Scientist: The target is the No apical meristem-associated C-terminal domain-containing protein from Dorcoceras hygrometricum, possibly just one domain of it: MKEGHRDLLNVLQQGSTDLQQNYDIRMLELQNEKKKLEIQQQKIALATLQEENKILYIDLNTIGEPEVRDMVRKERAKILQKRNAARDQQEHETFGNYFGDLGGSGSNLGDY

The starting binder is a nanobody, numbered sequentially along its chain: EVQLVESGGGLVQAGGSLRLSCVASGITSDTFFMAWYRQPPGNERDWVATILGGRPFYADSVKGRFTVSRDNAKNTLYLQMNSLEPEDTATYYCWDLDRRIWGQGTLVTVSS

Structure prediction before any mutation:
């Protein structure tokens, strides 16, 4: 009885430890999946920015067809509008957090 | 040496479909700004469709009937032409703005 009781207690304690370890492994796997998704999103964002820059730097004077030139001009306007909206949002968030180190030391945050 | 080679042209009945291909031969970087033009017999070259970093654009005369696409892995530009009309009869040219080169053209004839 005493030896059987102690053996059962050891089995239950080992089972609890195993469950905790399995939980910890699953949580690390989820964190890794999240990090992989974040990296993929960053790669897509960089590729988009690079593509947009190519459009912004096209020399319109080298495009002979007015319809194609106008199409490129419209795409540039869309890109600039999107970037201005993103800049305005970033400035709004910065304005809300401007109790940081803004007094000419540390941070290179622009005026709000 | 970099060349653009169009293919897929031919004789087709009105209402039919054709798919044109434009393959860059030789060692090339990825193309960004490519287009399809067509030259009807005895007429000037007209813009048909453009792909700009994966964004498709169409002349009004072909919207809803033609689809431009690109396979970046194969450096191939496609033009799917549906509901063809006799007025679509032309030599179709592929154009690469990045390299400022034209293909040799492929003839499409649409019979009534």
């Amino acid at each position: 009885m005493k030896e059987g009781h102690r053996d059962l207690l050891n089995v239950l304690q080992q089972g609890s430890t195993d469950l905790q370890q399995n939980y910890d492994i699953r949580m690390l796997e989820l964190q890794n999946e999240k990090k992989k998704l974040e990296i993929q999103q960053q790669k897509i964002a960089l590729a988009t920015l690079q593509e947009e820059n190519k459009i912004l730097y096209i020399d319109l004077n080298t495009i002979g067809e007015p319809e194609v030139r106008d199409m490129v001009r419209k795409e540039r306007a869309k890109i600039l509008q999107k970037r201005n909206a993103a800049r305005d949002q970033q400035e709004h968030e910065t304005f809300g957090n401007y109790f940081g180190d803004l007094g000419g030391s540390g941070s290179n945050l622009g005026d709000y | 040496e970099v060349q653009l080679v169009e293919s897929g042209g031919g004789l087709v009945q009105a209402g039919g479909s054709l798919r044109l291909s434009c393959v860059a031969s030789g060692i090339t970087s990825d193309t960004f700004f490519m287009a399809w033009y067509r030259q009807p017999p005895g007429n000037e070259r007209d813009w048909v469709a453009t792909i700009l970093g994966g964004r498709p654009f169409y002349a009004d005369s072909v919207k809803g009937r033609f689809t431009v696409s690109r396979d970046n892995a194969k450096n191939t530009l496609y033009l799917q032409m549906n509901s063809l009309e006799p007025e679509d009869t032309a030599t179709y040219y592929c154009w690469d703005l990045d390299r400022r080169i034209w293909g040799q053209g492929t003839l499409v004839t649409v019979s009534s």

How does it sit?

Colleague: It lies against a mostly helical site. In CDR1, F32 rests on target E51, K54 and I55, and F33 meets a hydrophobic patch of target I58, I63, V68, M71 and V72. In CDR2, T50 touches target M71, L52 touches I55, F57 lies against M71 and E75, and R55 forms salt bridges with E51 and E75. Framework Y37 hydrogen-bonds to target E65, framework W47 covers target E67 and V68, and R100 in CDR3 leans on target T62.

Every structure and binding verdict here is computed from a predicted interface, not measured.

Scientist: What does the candidate F32E/R55H do?

Colleague: It is predicted to bind worse than the start. No reliable pose emerges, so the new contacts are unknown. Putting an acid near target E51 while removing the arginine that pairs with E51 and E75 could hurt on both counts.

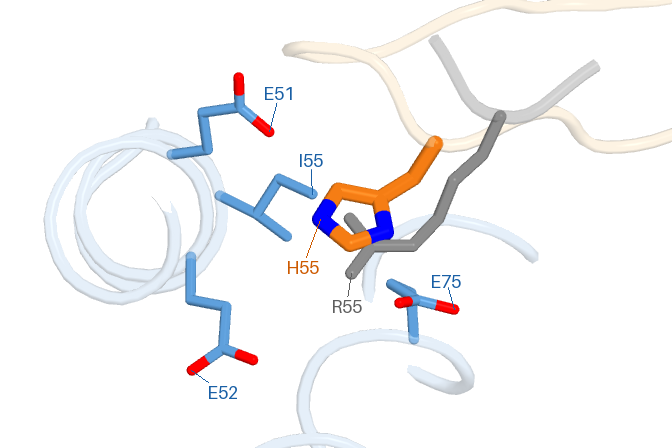
R55H is shown with target E51, E52, I55 and E75, with the old side chain gray, the new one orange and target residues blue, as in all the close-ups. Only one of the repeated predictions is pictured each time, with dashes for its possible hydrogen bonds; the discussion ignores those that don't recur across predictions.

Scientist: And F32A/G53R, in CDR1 and CDR2?

Colleague: The calculation disfavors it, and the placement is again uncertain. Alanine gives up the ring that covers target E51, K54 and I55, while arginine replaces a glycine that only grazes E51. Their effects can't be separated here.

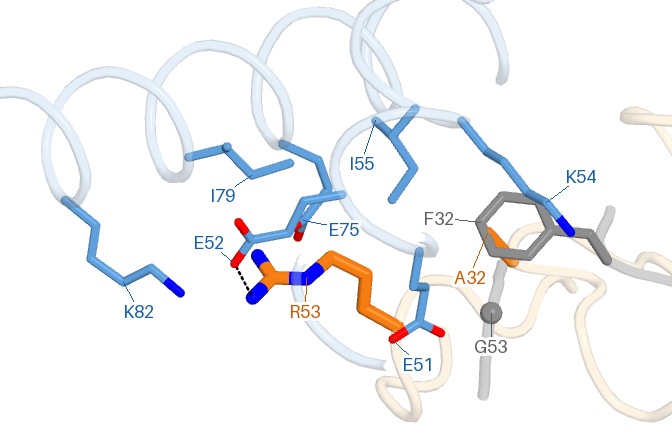
G53R and F32A are shown with target E51, E52, K54, I55, E75, I79 and K82.

Scientist: What about G53R with D98F, in CDR3?

Colleague: That is predicted to improve binding. R53 forms salt bridges with target E51 and E75 and lies against I55. Binder D98 has no lasting contact, whereas F98 settles on target K54, I55 and I58. A positive charge between two acids and a ring on nonpolar surface both make chemical sense, though neither earns sole credit. Binder R55 now pairs only with target E75 and sits near the like-charged K78. G53R/D98F becomes the running best.

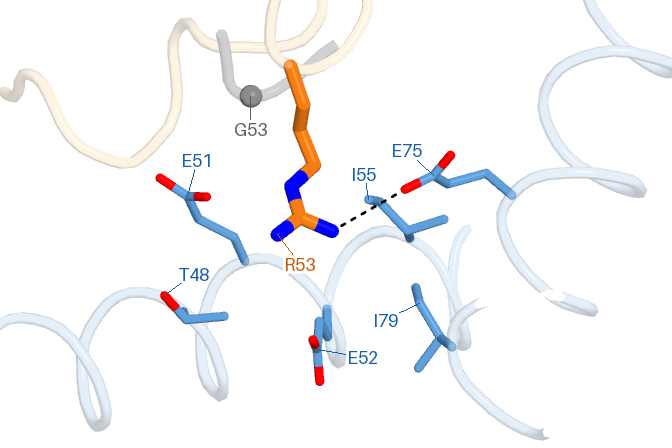
G53R is shown with target T48, E51, E52, I55, E75 and I79.

Scientist: On that background, how does P56L in CDR2 fare?

Colleague: The modelled interaction gets weaker. Neither side chain holds a contact with the target, but binder F33 shifts from target I58 and V68 toward E51, K54 and I55, and F32 loses target I55. The effect is presumably indirect.

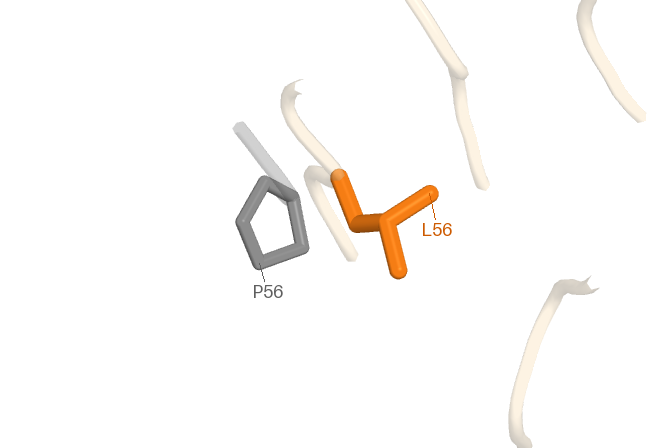
P56L is shown, with no target residue close enough to be drawn.

Scientist: And F32V?

Colleague: It is inferior to the running best by the score. Valine keeps target E51 but doesn't reach K54 or I55, so the lost coverage may be the cost in this setting.

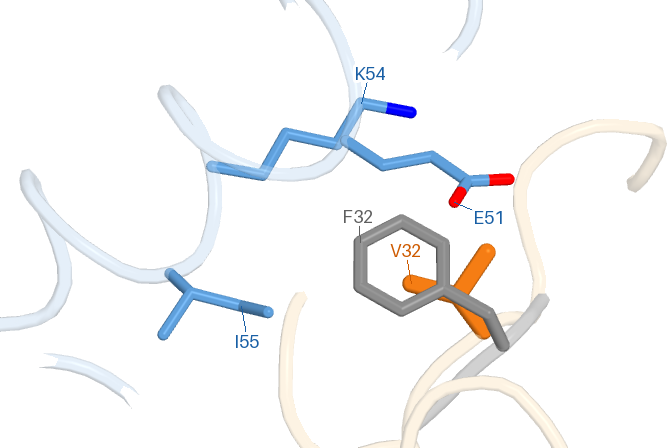
F32V is shown with target E51, K54 and I55.

Scientist: What does F32L give?

Colleague: Leucine is also predicted to bind worse, and it yields no dependable pose. Hydrophobicity alone apparently doesn't reproduce the ring's fit against target E51, K54 and I55 in this design.

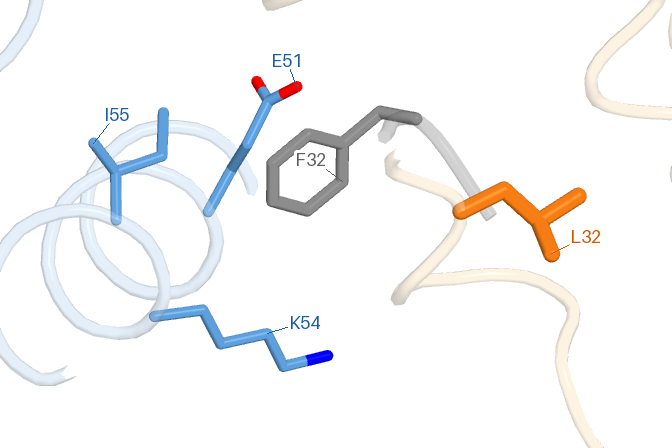
F32L is shown with target E51, K54 and I55.

Scientist: How about S29K, also in CDR1?

Colleague: That substitution is predicted to impair binding. Serine only brushes target E51, and although lysine could in principle pair with that acid, the model cannot place the binder with confidence. The contacts don't explain the loss.

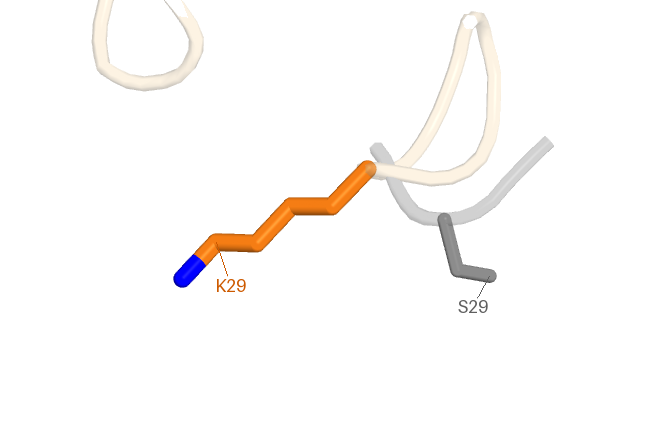
S29K is shown, with no target residue close enough to be drawn.

Scientist: And S29G/R55S?

Colleague: The modelled interaction is about unchanged, so the running best stays. G29 makes no stable contact, and S55 merely skims target M71. The salt bridge to target E75 goes, but so does the proximity to K78, and those may offset each other. Meanwhile binder L52 gains target V72, and R53 comes near the positive target K82.

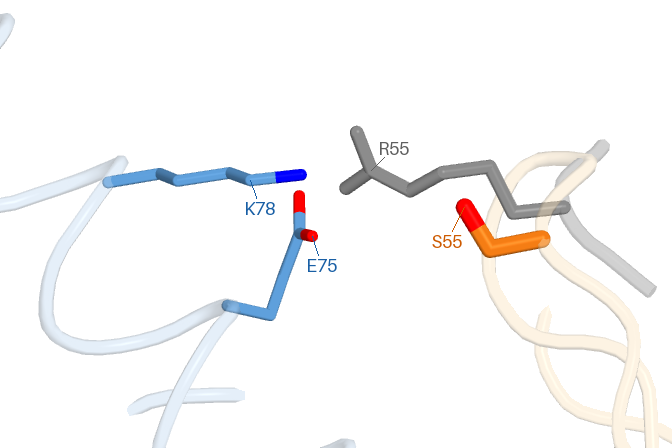
R55S is shown with target E75 and K78.

Scientist: What happens with F33L/R55D?

Colleague: It is disfavored by the calculation, with no trustworthy pose. Leucine removes the ring from target I58, V68 and V72, and aspartate puts a negative charge where arginine pairs with target E75. Either could be responsible.

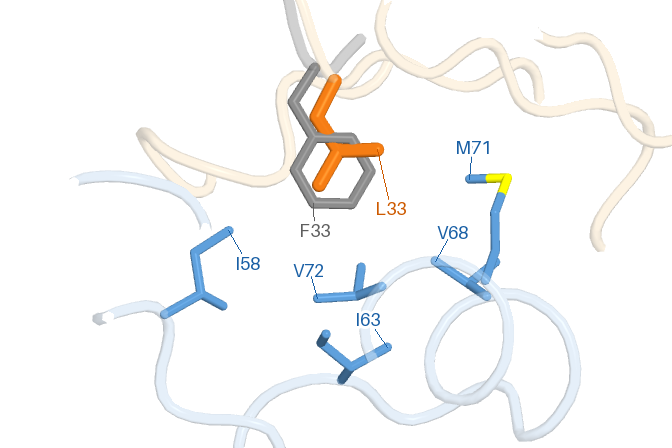
F33L is shown with target I58, I63, V68, M71 and V72.

Scientist: And D30N in CDR1 with L52Y in CDR2?

Colleague: That candidate is predicted to bind far worse, and its placement is unresolved. Neutral asparagine cannot keep D30's salt bridge to target K54. Tyrosine may also be too bulky for the space L52 fills among target I55, M71 and E75.

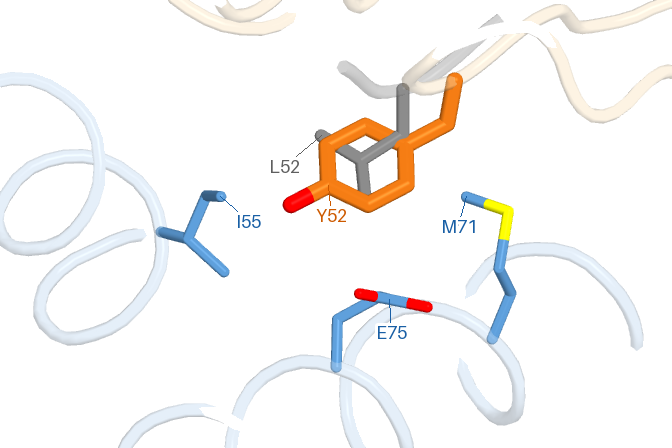
L52Y is shown with target I55, M71 and E75.

Scientist: What does R53H do by itself?

Colleague: The modelled interaction gets much weaker, and no convincing pose remains. Histidine is shorter and mostly neutral, so it probably cannot replace arginine's salt bridges to target E51 and E75. As a lone substitution, it points directly to the value of R53.

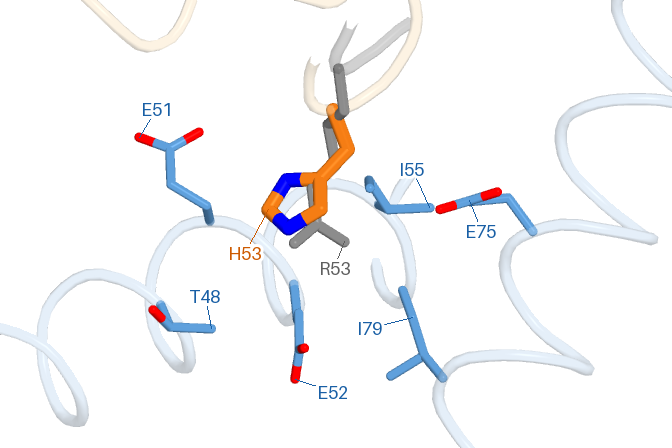
R53H is shown with target T48, E51, E52, I55, E75 and I79.

Scientist: How does T50P/R55K, both in CDR2, compare?

Colleague: It is inferior by the score, without a settled pose. Lysine preserves the charge near target E75. Proline replaces a threonine lying on target V68 and M71 and could distort the binder's strand, which makes it the likelier culprit, though that is an inference.

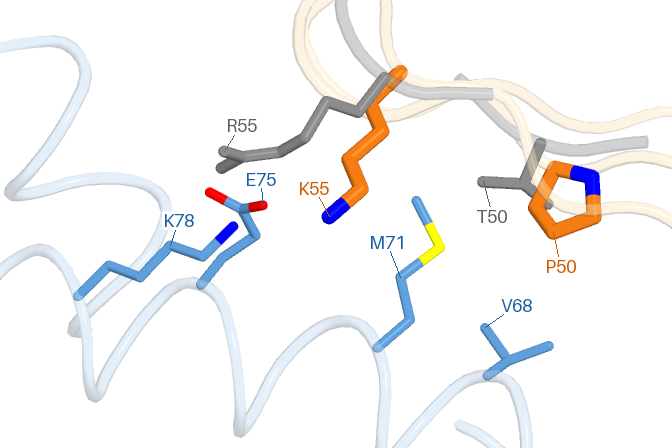
R55K and T50P are shown with target V68, M71, E75 and K78.

Scientist: What about L97Y, in CDR3?

Colleague: It is predicted to bind far better. Leucine scarcely reaches target I58 and V68, while tyrosine sits against I63 and V68, and binder L52 picks up target V72. The larger ring seems to fill out the contact with the hydrophobic patch. The running best is now G53R/L97Y/D98F.

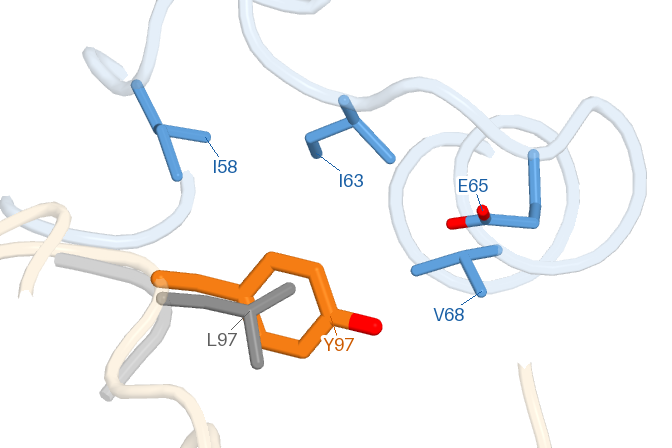
L97Y is shown with target I58, I63, E65 and V68.

Scientist: From there, what does D30E/Y97N do?

Colleague: The calculation strongly disfavors it. E30 keeps the salt bridge to target K54, but N97 lets go of target I63 and V68, and binder L52 loses target V72. That suggests the small, polar residue at 97 is the main problem.

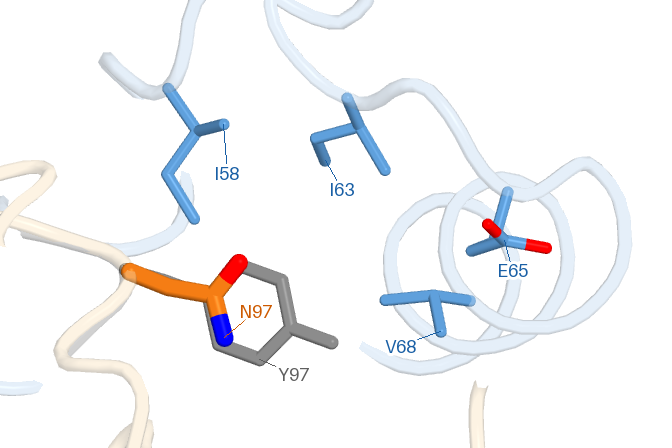
Y97N is shown with target I58, I63, E65 and V68.

Scientist: And F32Y/F33L?

Colleague: That pair is predicted to impair binding greatly. Y32 retains target E51 and I55 and adds K54. Where F33 sits firmly on target I58, I63, V68 and V72, however, L33 only grazes I58, M71 and V72. Losing that ring is the more plausible cause, though it isn't isolated.

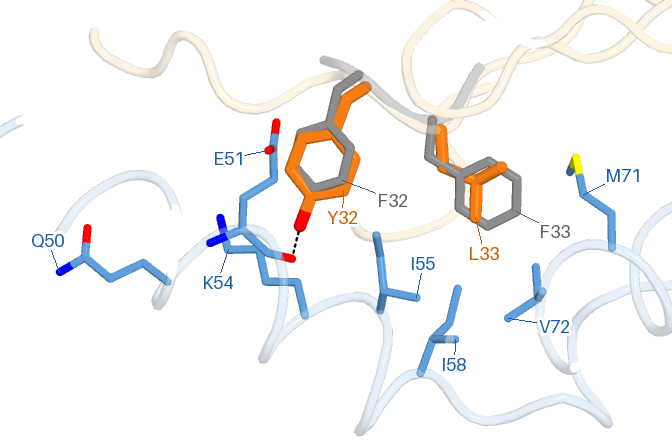
F32Y and F33L are shown with target Q50, E51, K54, I55, I58, M71 and V72.

Scientist: How does R53H fare with Y97 in place?

Colleague: It is predicted to bind worse than the running best. This time there is a pose, in which histidine makes only glancing contact with target E51 and E75. The salt bridges and the contact with target I55 disappear, and binder L52 loses target V72. That supports a need for length and charge here.

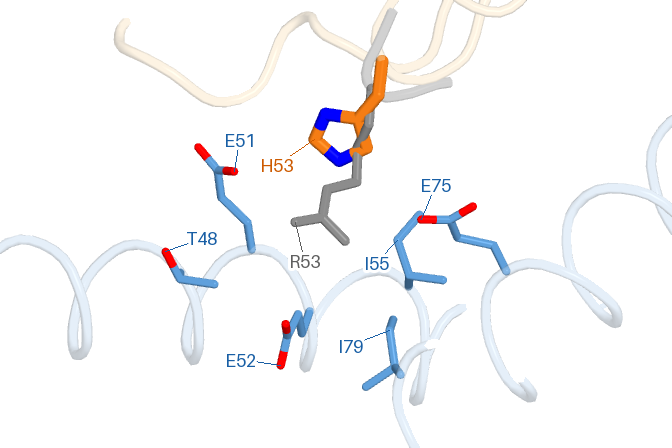
R53H is shown with target T48, E51, E52, I55, E75 and I79.

Scientist: What about F32V with F57G, in CDR2?

Colleague: The modelled interaction gets stronger, and both substitutions join the running best. V32 keeps target E51 but loses I55, and G57 hardly reaches target M71, where the ring used to lie. Binder T50 gains target M71, R53 presses closer to target E75, and R100 leaves target T62. Removing bulk may let CDR2 settle in. F32V alone is disfavored in the earlier design, but the background has changed too, so F57G can't simply take the credit.

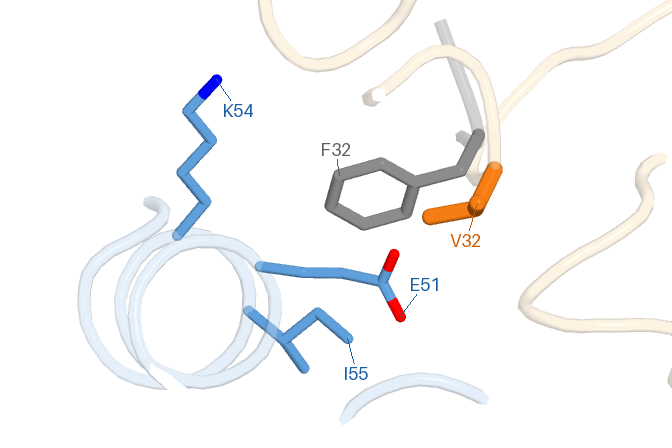
F32V is shown with target E51, K54 and I55.

Scientist: And P56L on this design?

Colleague: It is about level by the score, so P56 stays. Both side chains just brush target M71. Binder R55 moves away from target K78 to lie against M71 and K74, hydrogen-bonding to the K74 backbone, with no clear predicted benefit.

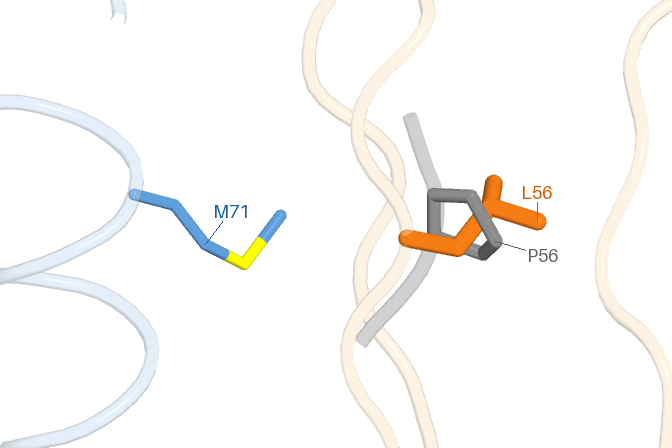
P56L is shown with target M71.

Scientist: Which design is best overall?

Colleague: The one carrying F32V/G53R/F57G/L97Y/D98F. It is predicted to bind far better than the start, though confidence in its interface is only moderate.

Its sequence is: EVQLVESGGGLVQAGGSLRLSCVASGITSDTVFMAWYRQPPGNERDWVATILRGRPGYADSVKGRFTVSRDNAKNTLYLQMNSLEPEDTATYYCWDYFRRIWGQGTLVTVSS

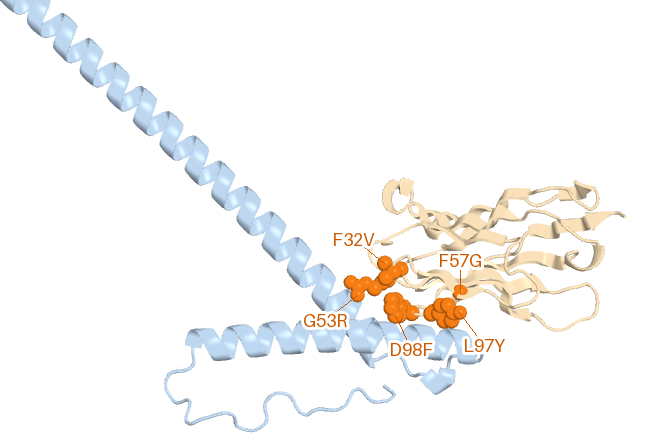
The final complex is shown with the target pale blue, the binder pale orange and the side chains that differ from the start as orange spheres.

Scientist: So what does this target want from a binder?

Colleague: The predictions favor aromatic coverage of its hydrophobic surface, with matched charges alongside. Binder F33 and Y97 cover the patch around target I63 and V68, F98 covers target K54, I55 and I58, and L52 fits among target I55, M71 and V72. Binder R53 supplies a long, positive side chain between target E51 and E75, and an acid at binder position 30 pairs with target K54. Y37, W47 and T50 hold the stretch from target E65 to M71, although their individual worth is untested.

Binder R55 looks negotiable, and small residues at 32 and 57 are favored together once Y97 is present. The calculations argue against histidine at 53 and lysine at 29. With less certainty, since these come in pairs, they also disfavor a small polar residue at 97, leucine at 33, proline at 50, and tyrosine at 52 combined with loss of the acid at 30.